Scientist: A tyrosine on a helix of the target sits among the side chains of our starting nanobody. The target is the cell division protein ZapA from Tannerella: MKGDEFIIHLEIAGKQYPVKIRRGDERTEQRAREAAKRVQQMYLQRKAYFSKSLDDKDLLAMVAVQLAMDMIPLEEKNDTQPFVEKIQQWTERLEHYLKER

The nanobody, numbered sequentially along its chain rather than by an antibody scheme, is: QVQLVESGGGSAQPGGSLRLSCAVSGSISGIIILGWFRQAPGKQRELVARIERSDGTANYADSVKGRFTISRDNGWNTVYLQSNSLKPEDSAVYYCNVAKSLGSGNLALIYWGQGTQVTVSS

Predicted structure:
């Protein structure tokens, strides 16, 4: 059925996250995949760097804070609203995931 | 804010040595870990070595243990990576980095240098 959603799976910290993408919305799919890839890379770097004494919640919190710190200068230019909204949506999903532990 | 500038990269023969340096400028207040990562083409950026500022404890990736040594000057203005017994698989861009705490607690930001190329002939 045209206009239906489909599910892609994004891998972060060893877990798969289903994300509903509107069929034909190639831009959102590409951005979601790129975002997950970047978060995963940042997570693995921190996992290696900060040793086994930090759990995934701490490591993912560091990733989120780093991304938010990078976003603040962009918000000051008024052309960052779509990016900010995506970060807020992603943060909510991470909090949901972290609470299920 | 802190700025990092790497130097000392270049070409080496197998079995050779290179000494990488990282100049750390700006405020070092809050830096808790300094380190070196590397990234070969098509691979993820990986930890090579890290050193704790509090007590000087160093840790290394298994692939470089016994061959690489991380060190620093007394003021933590320069971090070094002495890279001995180089192999072709050590070829990568090497990035200096620091973790700077935001305050008390477990949150830190990572700052990166621009990288320096190391090439070991095959």
């Amino acid at each position: 059925m045209k206009g239906d959603e489909f599910i892609i799976h994004l891998e972060i910290a060893g877990k798969q996250y289903p994300v509903k993408i509107r069929r034909g919305d190639e831009r959102t799919e590409q951005r979601a995949r790129e975002a997950a890839k970047r978060v995963q890379q940042m997570y693995l770097q921190r996992k290696a760097y900060f040793s086994k004494s930090l759990d995934d919640k701490d490591l993912l919190a560091m990733v989120a804070v780093q991304l938010a710190m990078d976003m603040i200068p962009l918000e000051e230019k008024n052309d960052t609203q779509p990016f900010v909204e995506k970060i807020q949506q992603w943060t909510e999903r991470l909090e949901h995931y972290l609470k299920e532990r | 804010q802190v700025q990092l500038v790497e130097s000392g990269g270049g070409s080496a023969q197998p079995g050779g040595s290179l000494r990488l340096s990282c100049a750390v400028s700006g405020s070092i207040s809050g830096i808790i870990i300094l380190g070196w990562f590397r990234q070969a083409p098509g691979k993820q950026r990986e930890l090579v070595a890290r050193i704790e500022r509090s007590d000087g404890t160093a840790n290394y990736a298994d692939s470089v243990k016994g061959r690489f040594t991380i060190s620093r000057d007394n003021g933590w203005n320069t971090v070094y990576l002495q890279s001995n017994s180089l192999k072709p698989e050590d070829s990568a861009v090497y990035y200096c980095n620091v973790a700077k705490s935001l305050g008390s607690g477990n949150l830190a930001l990572i700052y990166w240098g621009q990288g320096t190329q190391v090439t070991v002939s095959s």

What holds that tyrosine?

Colleague: Every structure and binding effect here is computed, not measured. The target's Tyr49 lies against the binder's Ile33, Phe37, Leu47, Arg50, Asn97, Ala99 and Ile110, with hydrogen bonds from Ile33, Gly35, Arg50 and Asn97. The binder's CDR3 loop also reaches the target's Phe50 and a helical stretch from Ala61 to Met69. We compare each design with the template, the best one so far.

Scientist: Take L107F, in CDR3. The leucine rests on the target's Ala61 and Met62.

Colleague: That design ranks higher and becomes the template. Phe107 keeps both contacts and adds the target's Val65, so the larger ring probably covers more of this nonpolar patch. Elsewhere, the binder's Phe37 picks up the target's Ala48, while Ala99 loses the target's Phe50.

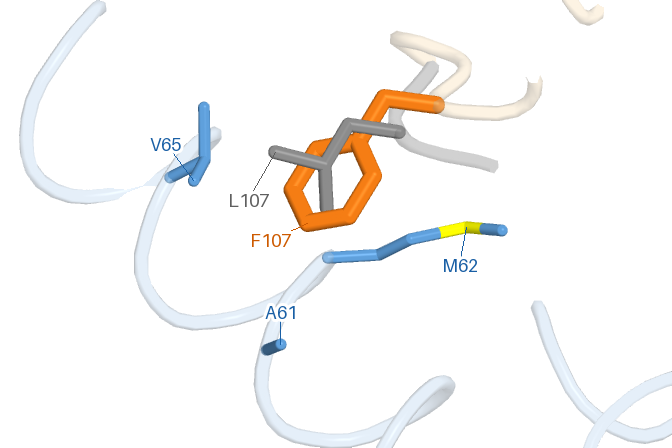
L107F beside the target's Ala61, Met62 and Val65, with the old side chain gray, the new one orange and target residues blue. Only one of the repeated predictions is pictured each time, with dashes for its possible hydrogen bonds; a bond that most other predictions lack is treated as absent in the text.

Scientist: What about A108I, L109E and I110W together in CDR3? On the target, Ala108 touches Phe50, Leu109 lies on Gln66 and Met69, and Ile110 meets Arg46 and Tyr49 while its backbone hydrogen-bonds to Gln66.

Colleague: It ranks far lower, and the prediction finds no dependable placement for the binder. Added bulk at 108 and 110 could crowd the interface, and glutamate is a poor partner for methionine, but I can't single out one swap.

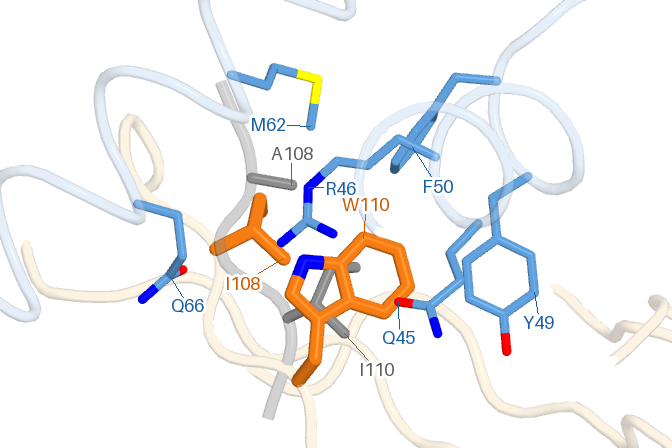
I110W and A108I near the target's Arg46, Tyr49, Phe50, Met62 and Gln66.

Scientist: And L102D? That CDR3 leucine only grazes the target's Val65.

Colleague: Predicted binding is much weaker, and the complex becomes uncertain. So light a contact hardly explains that. Perhaps a charge is unwelcome beside the nonpolar patch, or the leucine helps shape the loop.

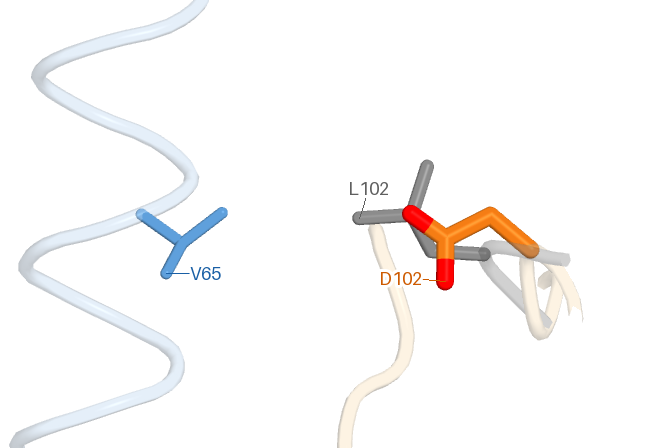
L102D next to the target's Val65.

Scientist: Suppose we combine N97T, A99D and F107Y, all in CDR3. Asn97 hydrogen-bonds to the target's Tyr49 and lies against it, Ala99 touches the same tyrosine, and Phe107 covers the target's Ala61, Met62 and Val65.

Colleague: The design falls far below the template, with no reliable pose. It may lose the asparagine's hydrogen bond, and it brings a charge to the tyrosine and a hydroxyl to the nonpolar patch. Any of these could contribute.

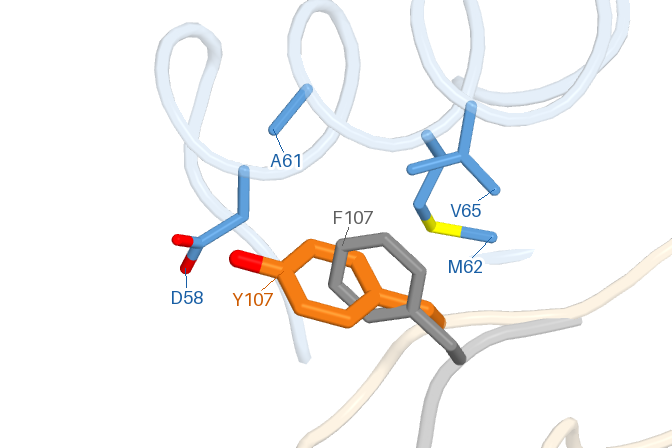
F107Y with the target's Asp58, Ala61, Met62 and Val65.

Scientist: How do I32L and I33E in CDR1 fare alongside F107N? Both isoleucines touch the target's Phe50, Ile33 also meets Tyr49, and Phe107 has its Ala61, Met62 and Val65 patch.

Colleague: They rank far lower, and the binder's position is unresolved. Glutamate and asparagine put polar groups where hydrophobic side chains cover the target, which is plausibly costly, though the swaps' separate effects are unknown.

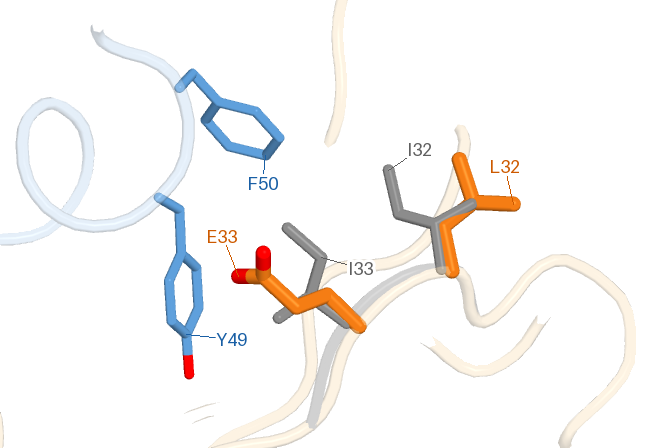
I33E and I32L near the target's Tyr49 and Phe50, with the variant laid onto the earlier design's pose.

Scientist: Then A99Y alone. The CDR3 alanine sits against the target's Tyr49.

Colleague: This one is predicted to bind much more weakly, and no convincing complex emerges. Alanine has only a methyl group, and I suspect the space beside the target's tyrosine cannot take another ring.

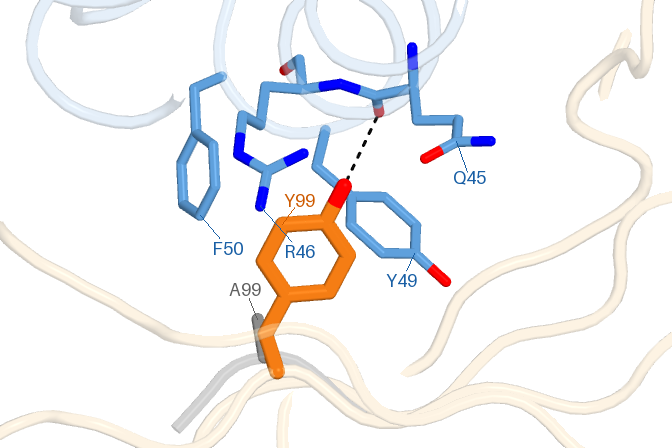
A99Y among the target's Gln45, Arg46, Tyr49 and Phe50.

Scientist: What does I33M do? In CDR1, the isoleucine contacts both of the target's neighboring aromatics, Tyr49 and Phe50.

Colleague: It ranks lower. Met33 keeps Tyr49 but loses Phe50. Both side chains are hydrophobic, so shape is the likely difference: the branched isoleucine seems to fit against both rings better than a flexible, unbranched chain.

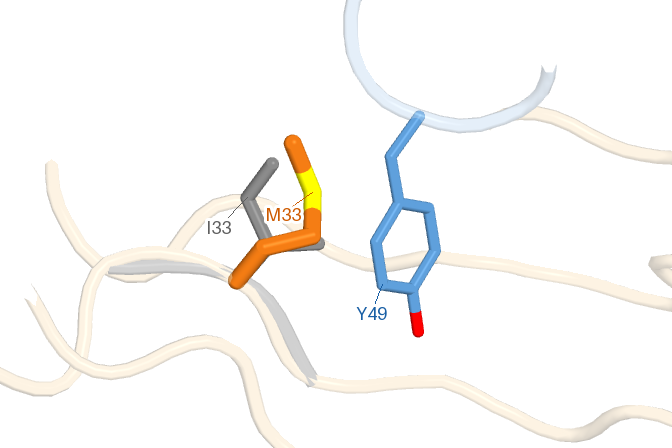
I33M by the target's Tyr49, with the old binder laid onto the new pose.

Scientist: And A108I by itself, where the CDR3 alanine touches the target's Phe50?

Colleague: Weaker binding is predicted, without a trustworthy pose. A branched side chain may be too large for that spot. The drop is smaller than when L109E and I110W accompany it, suggesting that one or both of those add to the cost.

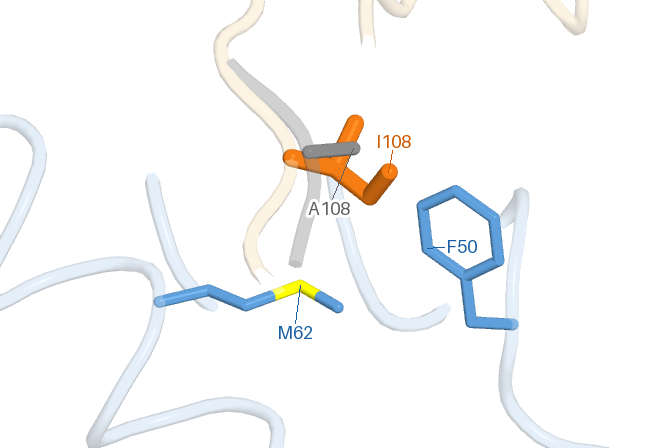
A108I near the target's Phe50 and Met62.

Scientist: Consider I33F, N97D and A108T. Ile33 lies on the target's Tyr49 and Phe50, Asn97 hydrogen-bonds to that tyrosine, and Ala108 meets that phenylalanine.

Colleague: The combination ranks far lower and has no well-defined binding arrangement. Larger side chains at 33 and 108 may crowd the rings, while aspartate replaces a neutral amide with a charge that cannot donate a hydrogen bond. Their shares can't be separated.

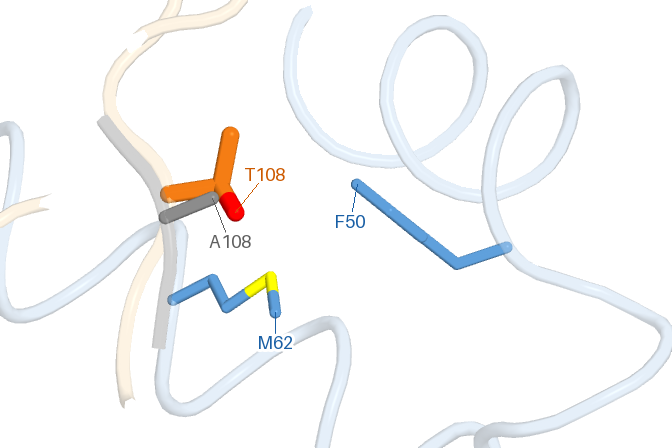
A108T beside the target's Phe50 and Met62.

Scientist: What happens with I33P, again replacing the isoleucine on the target's Tyr49 and Phe50?

Colleague: Predicted binding weakens greatly, and the docking is uncertain. Proline has less reach, restricts the backbone and lacks an amide hydrogen, so it could disturb both the packing and CDR1's shape. Like methionine, it suggests that being nonpolar isn't enough here.

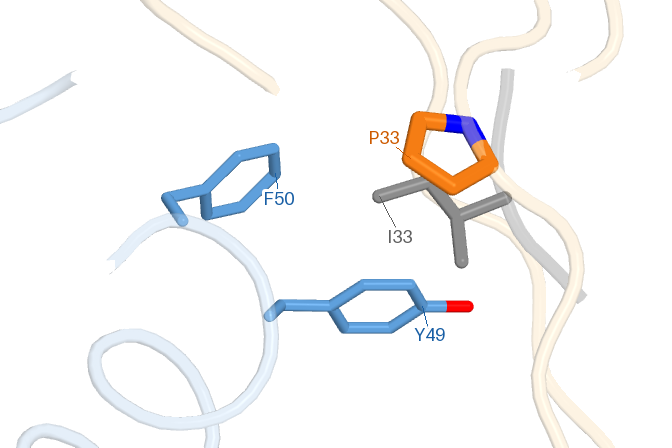
I33P with the target's Tyr49 and Phe50.

Scientist: Now I110F in CDR3. The isoleucine lies against the target's Arg46 and Tyr49, with a backbone hydrogen bond to Gln66.

Colleague: It is predicted to bind more tightly, so this becomes the template. Phe110 preserves those contacts and adds the target's Gln45, although the binder's Phe37 lets go of the target's Ala48. A flat ring probably fits well along the tyrosine and the long glutamine and arginine side chains. That needn't extend to the bulkier tryptophan, which appears only in a combination that ranks far lower.

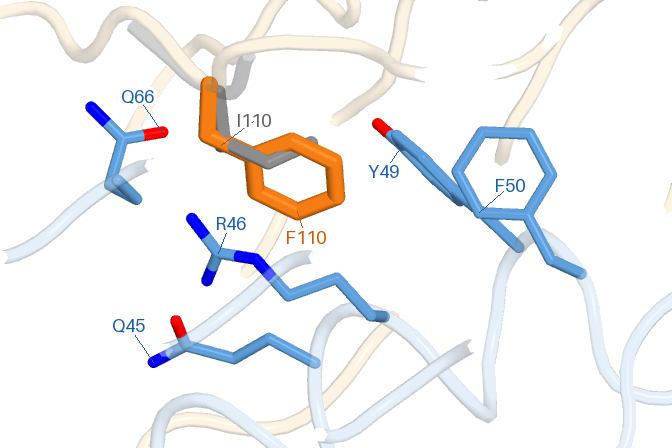
I110F among the target's Gln45, Arg46, Tyr49, Phe50 and Gln66.

Scientist: What about A58T in CDR2? The binder's Ala58 has no persistent contact with the target.

Colleague: The ranking is essentially unchanged, and the template stays. Thr58 makes no lasting contact either, which is probably why it matters so little.

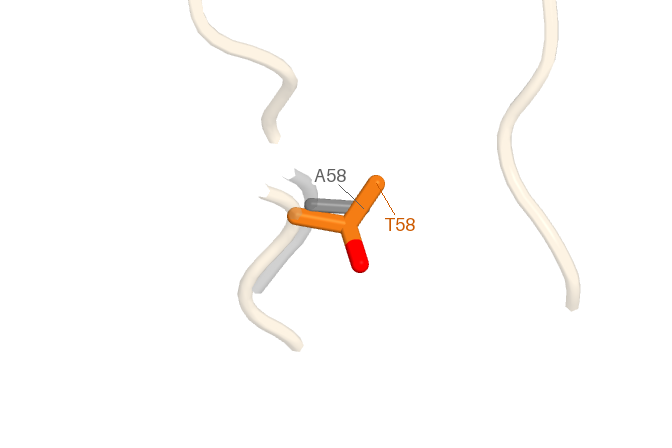
A58T, with no target residue close enough to be drawn.

Scientist: Take E52N in CDR2 with N106K and F107L in CDR3. Glu52 has no regular partner on the target, Asn106 brushes its Met62, and Phe107 covers its Ala61, Met62 and Val65.

Colleague: This design ranks higher, and all three swaps carry forward. Lys106 lies against the target's Leu54 and forms a salt bridge with its Asp58. Asn52 still has no consistent contact, and Leu107 only skims the patch. Lysine is an appealing explanation, with a carbon chain for the leucine and a positive tip for the aspartate, but no design isolates it.

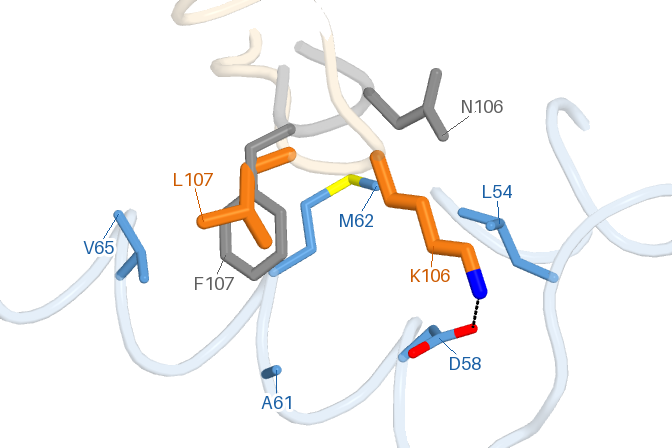
F107L and N106K near the target's Leu54, Asp58, Ala61, Met62 and Val65.

Scientist: And L109K? This CDR3 leucine rests on the target's Gln66 and Met69.

Colleague: It ranks far lower. Lys109 still touches Met69 but loses Gln66, and it gains no salt bridge. The spot seems to suit a compact hydrophobic side chain, which also fits the low ranking of the combination containing L109E.

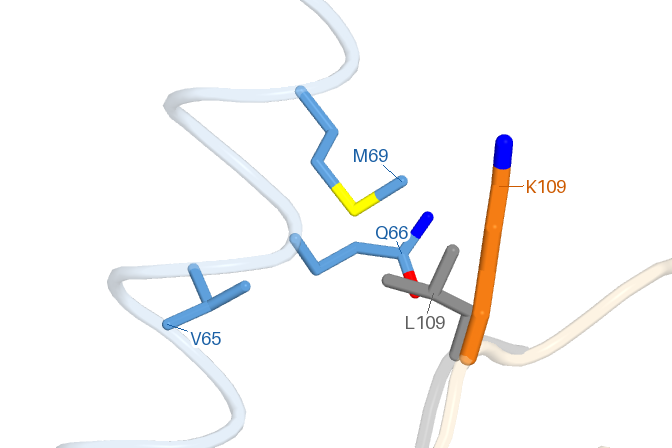
L109K beside the target's Val65, Gln66 and Met69.

Scientist: How about L107M, given that the leucine now only skims the target's Ala61, Met62 and Val65?

Colleague: It comes out about level, so the template keeps leucine. Met107 packs more fully on all three, yet brings no clear gain. Phenylalanine's advantage in the starting design may depend on its ring or on the surrounding residues, since closer contact alone doesn't guarantee a higher rank.

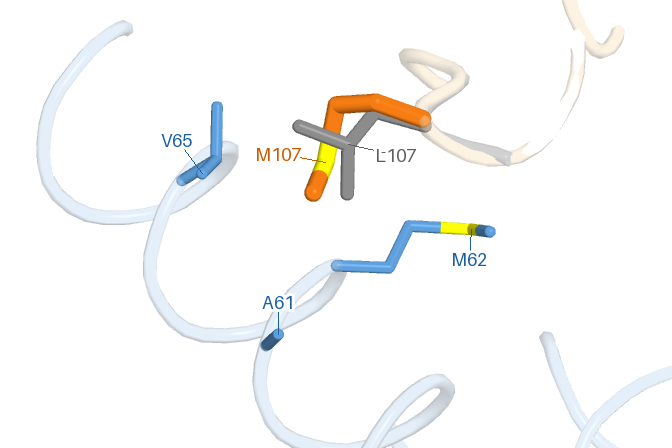
L107M against the target's Ala61, Met62 and Val65.

Scientist: And N97F? The CDR3 asparagine hydrogen-bonds to the target's Tyr49 and lies against it.

Colleague: Much weaker binding is predicted, with no credible placement of the binder. Phenylalanine cannot make a side-chain hydrogen bond and probably crowds the tyrosine. The threonine and aspartate combinations are also consistent with a preference for asparagine, though other swaps confound them.

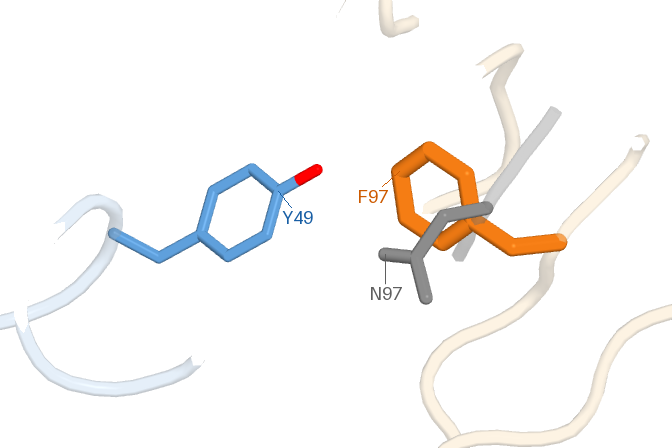
N97F next to the target's Tyr49.

Scientist: Which design is best overall?

Colleague: The one carrying E52N, N106K and I110F, with position 107 back at its original leucine. It ranks far above the start, although its predicted interface is only moderately confident. Its sequence is: QVQLVESGGGSAQPGGSLRLSCAVSGSISGIIILGWFRQAPGKQRELVARINRSDGTANYADSVKGRFTISRDNGWNTVYLQSNSLKPEDSAVYYCNVAKSLGSGKLALFYWGQGTQVTVSS

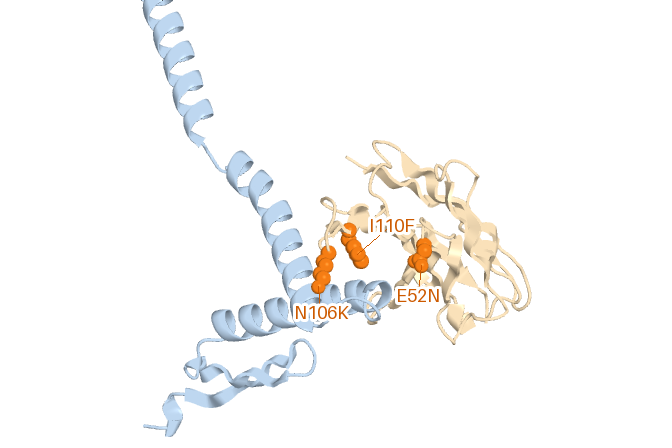
The whole final complex, with the target pale blue, the binder pale orange and the side chains that differ from the start as orange spheres.

Scientist: So what does this target want from a binder?

Colleague: The predictions favor a close fit around the target's Tyr49 and Phe50. On the binder, that means branched isoleucine at 33, asparagine at 97 for its hydrogen bond, small alanines at 99 and 108, and phenylalanine at 110, whose backbone also bonds to the target's Gln66. The binder's Gly35 and Arg50 supply further hydrogen bonds to the tyrosine, while framework residues Phe37, Leu47 and Trp112 pack along its helix.

Further along the target, they favor the binder's Leu109 against Gln66 and Met69, a hydrophobic residue at 107 over Ala61, Met62 and Val65, and probably Lys106 reaching Leu54 and Asp58. They disfavor extra bulk at binder positions 97, 99 and 108, methionine or proline at 33, aspartate at 102 and lysine at 109. Where a charge is added, it appears to need an opposite charge within reach.